User: A tryptophan lies in a strand at the site targeted on Rnk, an RNA polymerase-binding protein from Adhaeribacter.

The target sequence is: MNTIYLTEEDYRQLVNLIQTQPKKEDLLPAYIRLRTELKRAKRVPSEAIPPEVVTMNSRVRVLEKKSGSEMEISVVFPHEADFNAGKISVLSPIGMAILGSREGEEVVWTAPYCKFIYRILEVKYQPEAAASLDFH

The starting 75-residue minibinder is: MEEEREEIRRALEEMKEEFLREYSGFFTKRKLEILGFMFDRFIESLMEQDEPLSIEEARRMMEEFKEWFLRYALR

In silico complex, binder last:
Amino acid sequence: MNTIYLTEEDYRQLVNLIQTQPKKEDLLPAYIRLRTELKRAKRVPSEAIPPEVVTMNSRVRVLEKKSGSEMEISVVFPHEADFNAGKISVLSPIGMAILGSREGEEVVWTAPYCKFIYRILEVKYQPEAAASLDFH
Amino acid sequence: MEEEREEIRRALEEMKEEFLREYSGFFTKRKLEILGFMFDRFIESLMEQDEPLSIEEARRMMEEFKEWFLRYALR
């Protein structure tokens, strides 16, 4: 099981998402899974997160192994989701599988009746790394 | 039988093509291509199962997969 890393800020915002959720049966399993991932995550200060880690709002290039297809996606909070723009909710199986993982890692996510294996090829943009560059 | 499995595969491929046509104006060309690859993974996964599968069950499973995509891709 790969170690996942979250910034303290992302951790707090994700906990808040769970605590403020409306009761909807369609989303309950996703929140249970998110709680599980948060429990096992390693938390680090934003300034200490390695730039190759997928954080909230990071833009990443991924490869689906069987088809060889590539996709550029961002992991976002649910209200920002937009598949055409490549913005994937953290509550989705894809978003949850890649959040906190690193470049070069393979992640598995599931859909009804099938599984997908994605390799994280590149973290093209990480907000934490970009903020660091702004400070001289 | 092999004939039954080929009938199922064709039915699933027809359902995939119908979905992509129905939503062709909703998604970009690149995103439709990606969705097509995902449906192909689903179809191959079903065809790789050893358990007997009726065409009615296969259609129901494809509808479930489509509904899951619409829920997740649009939200």

How should I read the trials?

Reply: Structures and binding outcomes alike are computed predictions, not measurements. Each trial makes substitutions in the binder and is compared with the working design, the best so far.

User: What would you anticipate from Arg41Tyr + Phe65Leu?

Reply: A large predicted decline. Binder Arg41, in helix 2, forms a salt bridge with target Glu64, while binder Phe65, in helix 3, rests against target Ala111 and Cys114. The variant cannot be placed reliably, so its contacts are unknown.

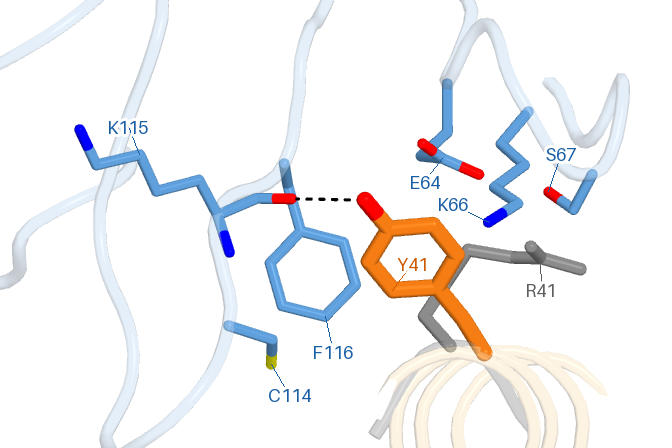
Arg41Tyr near target Glu64, Lys66 and Phe116, with the old side chain gray, the new orange and target residues blue. Here and below, any dashes link polar atoms that lie close in one sampled model; the text counts only contacts that most of the models share.

User: Phe27Trp + Glu64Pro + Tyr72Trp: keep or toss?

Reply: Toss; predicted binding is far worse. The original residues touch target Phe83, Tyr113 and Ser92, respectively, and no trustworthy arrangement emerges for the variant. Proline may disrupt helix 3, though its effect is not isolated.

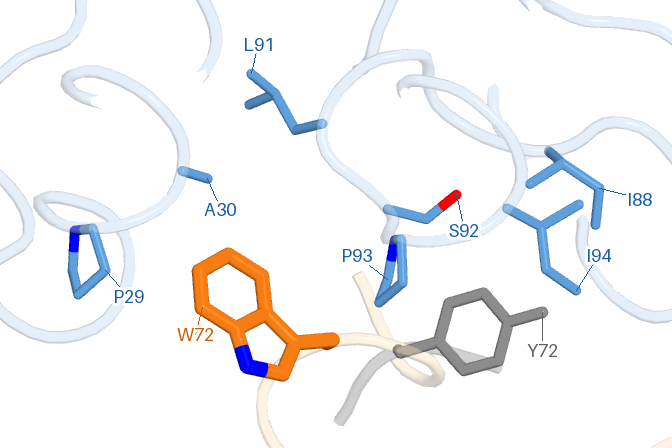
Tyr72Trp near target Ser92, Pro93 and Ile94.

User: Is Arg41Lys + Arg75Tyr likely to harm binding?

Reply: Yes, severely, by prediction. Binder Lys41 keeps target Phe116 but loses the salt bridge despite retaining the charge. The binder's terminal Tyr75 gains packing against target Leu27, Pro78 and Leu91, yet hydrogen bonds to the backbones of target Asn84 and Tyr113 disappear elsewhere.

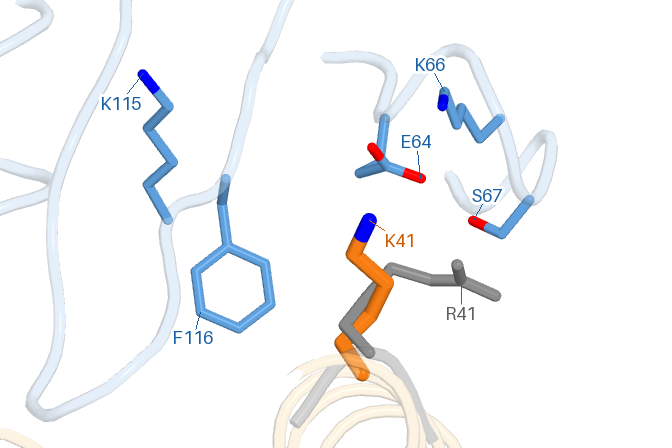
Arg41Lys near target Glu64 and Phe116.

User: Does the Leu46Glu + Met61Tyr + Trp68Phe variant hold on as well as before?

Reply: No, it is predicted to hold far less well. Originally, binder Leu46 grazes target Tyr113, binder Met61 leans on that ring, and binder Trp68 meets target Pro93 and Trp109. The variant's placement is too uncertain to reveal what fails.

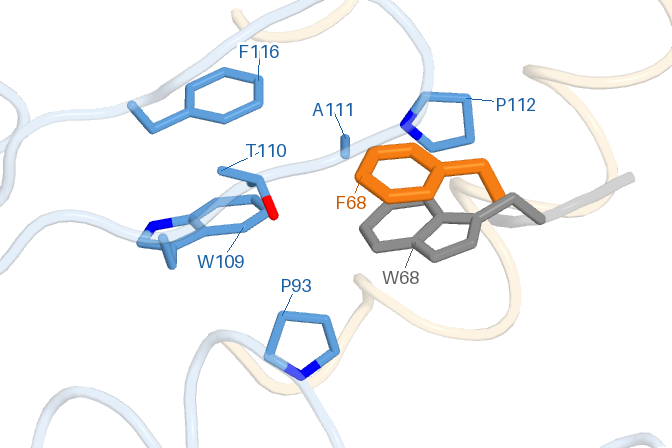
Trp68Phe laid onto the earlier design's pose, near target Pro93 and Trp109.

User: Does Arg30Lys + Glu64Gly + Tyr72Thr gain affinity?

Reply: No, predicted affinity falls. Binder Lys30 loses arginine's hydrogen bond to the target Glu70 backbone, binder Gly64 leaves target Tyr113, and binder Thr72 only brushes target Ser92. Shorter side chains plausibly give up useful reach, and glycine tends to loosen helices.

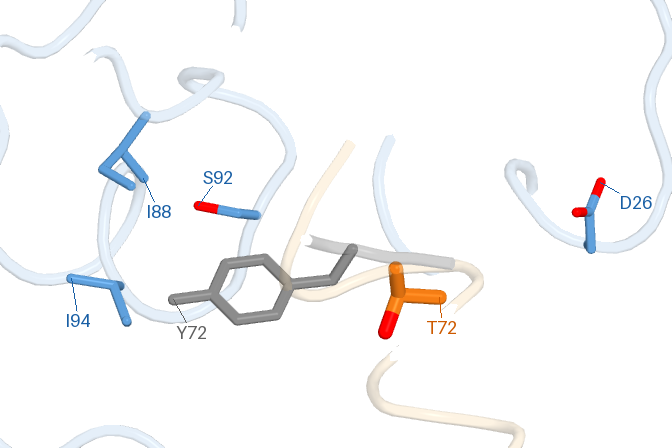
Tyr72Thr near target Asp26 and Ser92.

User: Does Phe27Tyr + Met61Val + Ala73Thr push affinity up or down?

Reply: Down, as modelled. Binder Tyr27 and Val61 retain target Phe83 and Tyr113, respectively, and binder Thr73 now settles against Phe83 too. However, binder Glu64 loses its hydrogen bond and packing with target Tyr113, which may explain the decline.

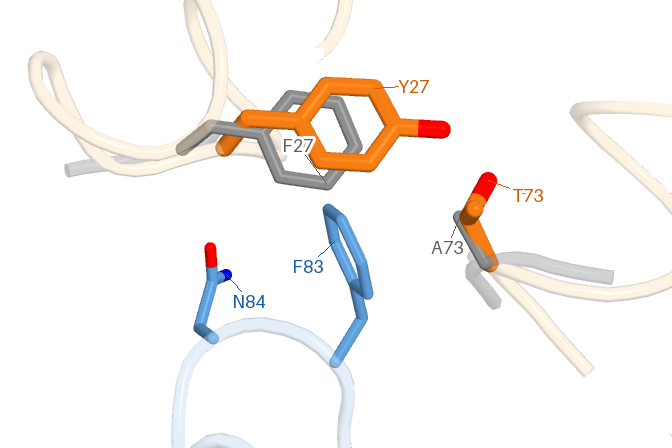
Phe27Tyr + Ala73Thr near target Phe83 and Asn84.

User: What would you expect from Phe26Gly + Phe27Asn + Phe42Val?

Reply: A predicted decline. Binder Gly26 preserves its backbone hydrogen bond to target Asn84, but binder Thr28 and Lys31 lose their bonds to that residue. Binder Asn27 hardly reaches target Phe83, and binder Val42 loses target Tyr113. Lost aromatic packing probably contributes.

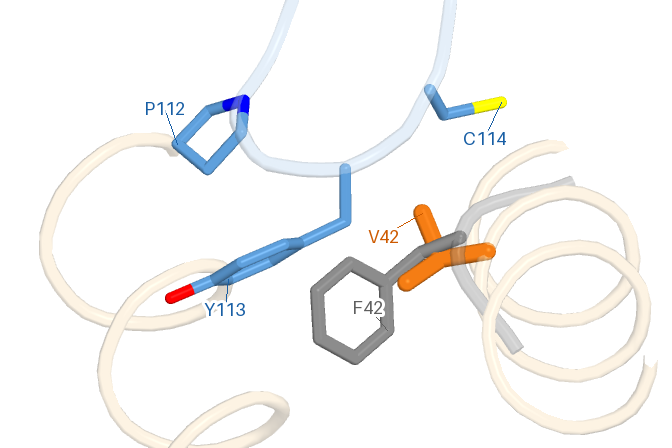
Phe42Val near target Tyr113 and Cys114.

User: Keep or toss Arg30Leu + Leu35Tyr + Leu46Met?

Reply: Toss; computed binding worsens greatly. Binder Met46 gains packing against target Tyr113, but binder Leu30 loses the bond to target Glu70, and binder Tyr35 only skims target Phe83. Binder residues 26 to 28 also lose contacts with target Phe83 and Asn84, suggesting that this edge is displaced.

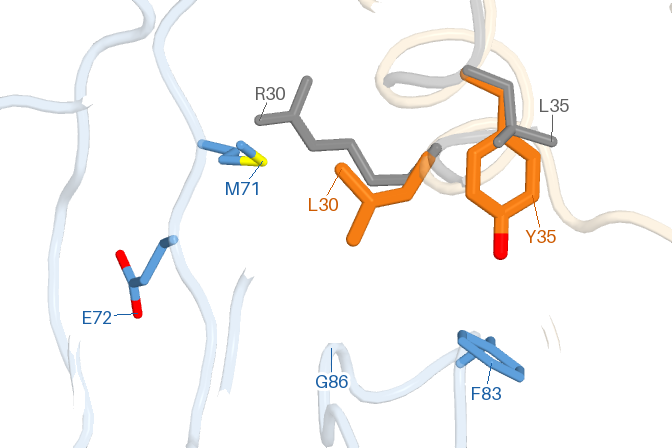
Arg30Leu + Leu35Tyr near target Met71 and Phe83, with the old binder laid onto the new pose.

User: Is Phe27Met + Arg41His likely to be harmful?

Reply: Yes, weaker binding is predicted. Binder Met27 still touches target Phe83, while binder His41 trades the salt bridge with target Glu64 for a hydrogen bond. As in the Arg41Lys trial, binder Lys31 and Ser45 lose their bonds to the target backbone, hinting at altered seating.

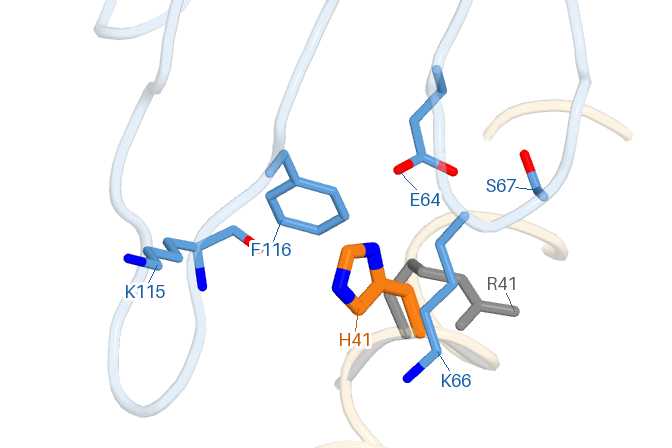
Arg41His near target Glu64, Lys115 and Phe116.

User: Does Phe26Tyr + Ile34Val + Glu64Gln hold on as well?

Reply: Yes, about as well in the prediction, so the starting sequence remains the working design. All three positions keep their contacts. Binder Gln64 still hydrogen-bonds to target Tyr113, which needs no charge. Binder Arg41 loses its salt bridge, suggesting that the bridge is dispensable.

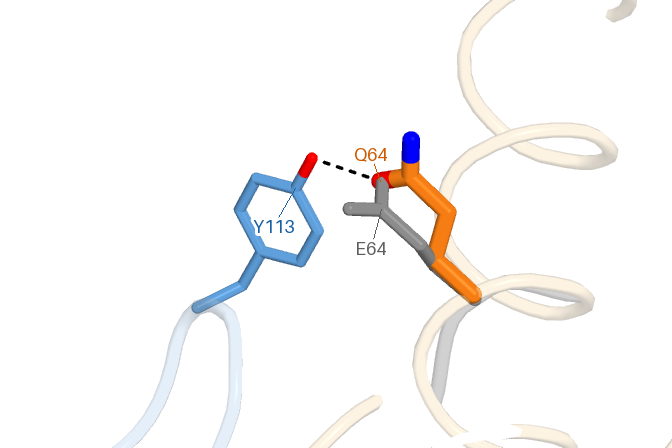
Glu64Gln beside target Tyr113.

User: Is Met38Trp + Leu74Ile a gain-of-affinity change?

Reply: Yes, predicted affinity improves, and this becomes the working design. Binder Met38, in helix 2, touches target Trp109 and Phe116. Tryptophan keeps both, reaches target Phe83 and Ile94, and hydrogen-bonds to target Tyr118. Its broad ring and NH donor appear to suit this aromatic pocket. Binder Ile74 also gains contact with target Phe83, so neither substitution earns sole credit.

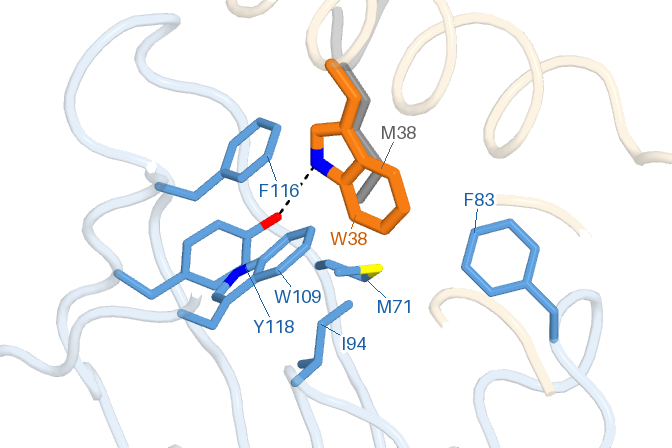
Met38Trp among target Phe83, Ile94, Trp109, Phe116 and Tyr118.

User: What would you anticipate from Ile34Val + Phe37Ala + Phe39Gln?

Reply: A predicted improvement, and all three helix 2 substitutions join the working design. Binder Val34 keeps target Met71, binder Ala37 largely withdraws from target Ser67 and Ser69, and binder position 39 has no stable contact either way. A bulky ring may gain little from those polar serines, and binder Phe65 now reaches target Phe116, but the contacts do not clearly explain the gain.

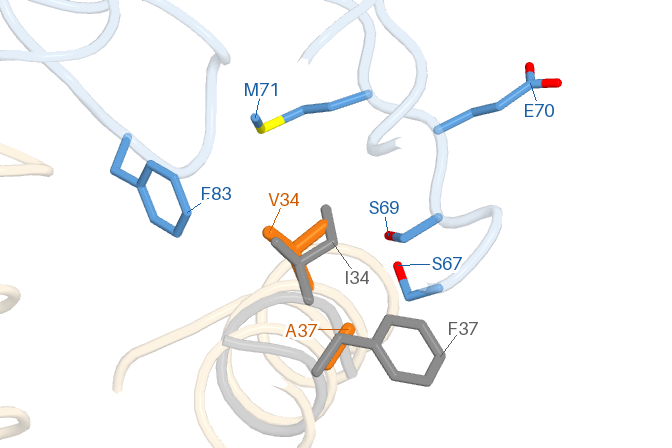
Ile34Val + Phe37Ala near target Ser67, Ser69 and Met71.

User: Ser24Ala + Phe27Leu + Lys31Gln: keep or toss?

Reply: Toss; modelled binding drops sharply. Binder position 24 stays off the interface. Binder Leu27 loses most of its contact with target Phe83, binder Gln31 bonds to the target backbone but leaves target Met71, and binder Thr28 releases target Asn84. The loop's grip seems to suffer.

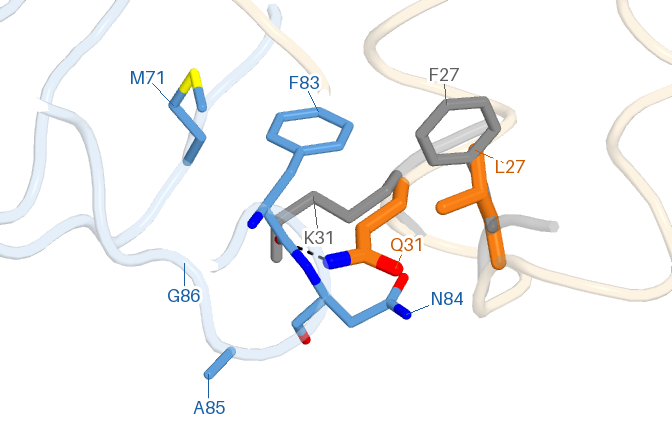
Lys31Gln + Phe27Leu near target Met71, Phe83 and Asn84.

User: Is Lys31Tyr + Trp38Ile + Trp68Phe likely to hurt?

Reply: Yes, a large loss is predicted. Binder Ile38 retains only target Phe116 from tryptophan's pocket, and binder Phe68 no longer reaches target Trp109. Binder Tyr31 leaves target Met71 and bonds to the target Glu72 backbone. Emptying the pocket is a plausible cause, though not an isolated one.

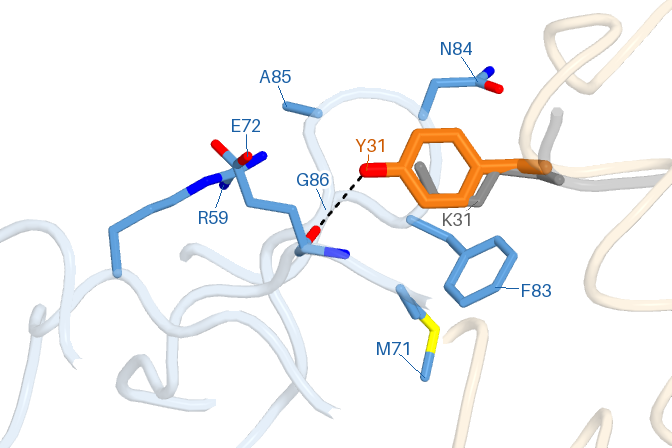
Lys31Tyr near target Glu72, Phe83 and Asn84.

User: Does Lys31Gln + Trp68Phe still hold on as well?

Reply: No, it is expected to hold less well. Binder Gln31 again loses target Met71 while bonding to the target Phe83 backbone, and binder Phe68 loses target Trp109. Lysine's long aliphatic stem may span target Met71 and Phe83 better than glutamine does.

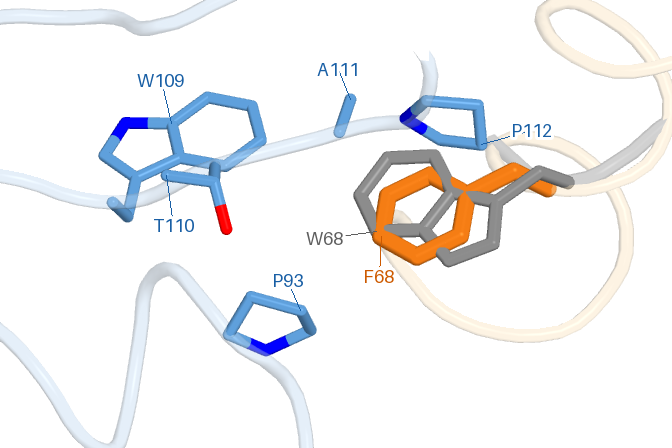
Trp68Phe near target Pro93, Trp109 and Pro112.

User: Does Thr28Leu + Trp68Phe move affinity up or down?

Reply: Neither, the predictions suggest, and the working design stays. Binder Leu28 keeps the hydrogen bond to target Asn84, which uses the binder's backbone. Binder Phe68 loses target Trp109 but retains Pro93, Ala111 and Pro112. The smaller ring thus seems tolerable, pointing toward Lys31Gln in the previous trial.

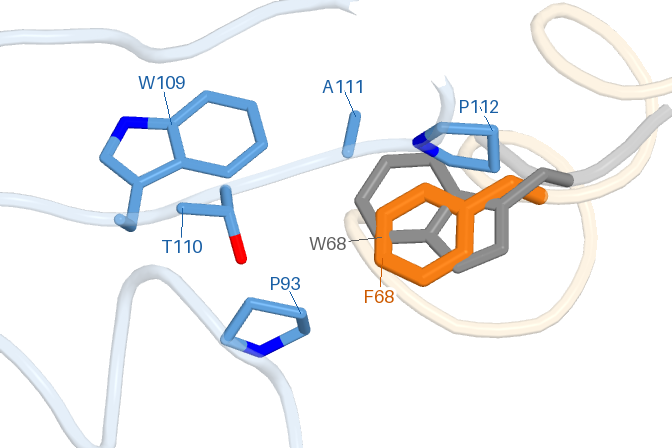
Trp68Phe beside target Pro93, Ala111 and Pro112.

User: Does Arg30Leu + Val34Leu + Glu48Asp gain affinity?

Reply: No, predicted affinity falls steeply. Binder position 30 has no stable contact before or after, binder Leu34 keeps target Met71 and adds Phe83, and binder Asp48 loses a faint contact with target Lys66. Binder Phe65 leaves target Cys114, but these changes hardly explain so large a drop.

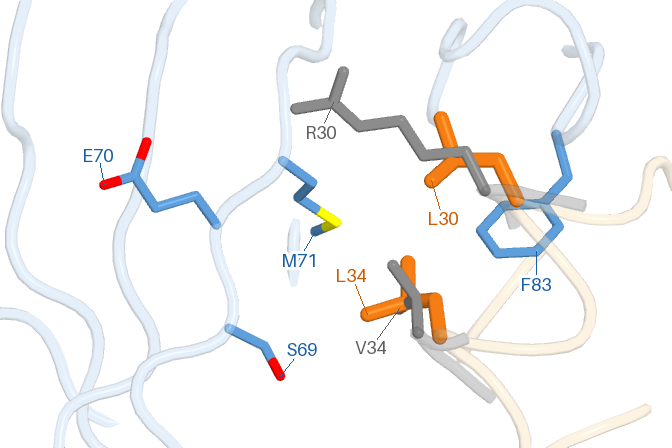
Val34Leu + Arg30Leu near target Met71 and Phe83.

User: Which design comes out best?

Reply: The one carrying Ile34Val + Phe37Ala + Met38Trp + Phe39Gln + Leu74Ile. It is predicted to bind far better than the start, with a confidently modelled interface.

Its sequence is: MEEEREEIRRALEEMKEEFLREYSGFFTKRKLEVLGAWQDRFIESLMEQDEPLSIEEARRMMEEFKEWFLRYAIR

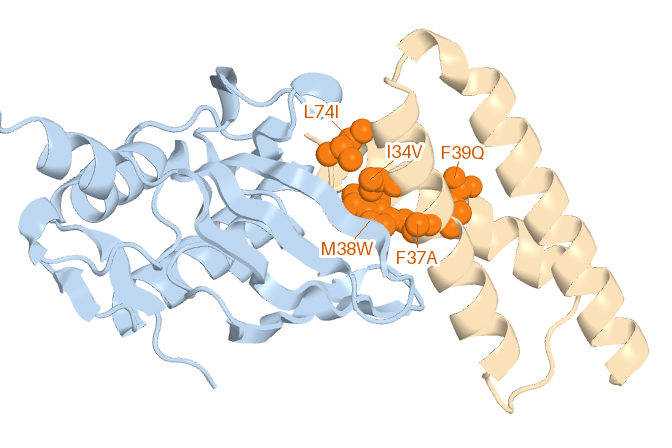
The final complex, target pale blue and binder pale orange, with side chains that differ from the start as orange spheres.

User: What does this target want from a binder?

Reply: The predictions favor tryptophan at binder position 38, filling the pocket of target Phe83, Ile94, Trp109 and Phe116 and bonding to Tyr118. Around target Phe83 they favor hydrophobic binder residues Phe27, Leu35 and Ile74, with the long Lys31 alongside and the binder backbone bonding to target Asn84.

Across the site, binder aromatics Phe42, Phe65 and Trp68 cover target Ala111 through Cys114, and phenylalanine appears acceptable at 68. Target Tyr113 is held by binder Met61 and by hydrogen bonds from binder Ser45 and Glu64, for which glutamine seems to serve. Small side chains fit at binder positions 34 and 37.

The predictions disfavor replacing binder Phe27, Arg30, Lys31 or Arg41, even though the best design lacks Arg41's salt bridge and any stable Arg30 contact. They also argue against shrinking binder position 38 or 42, or putting proline or glycine at 64. Every trial combines substitutions, so each of these preferences remains an inference.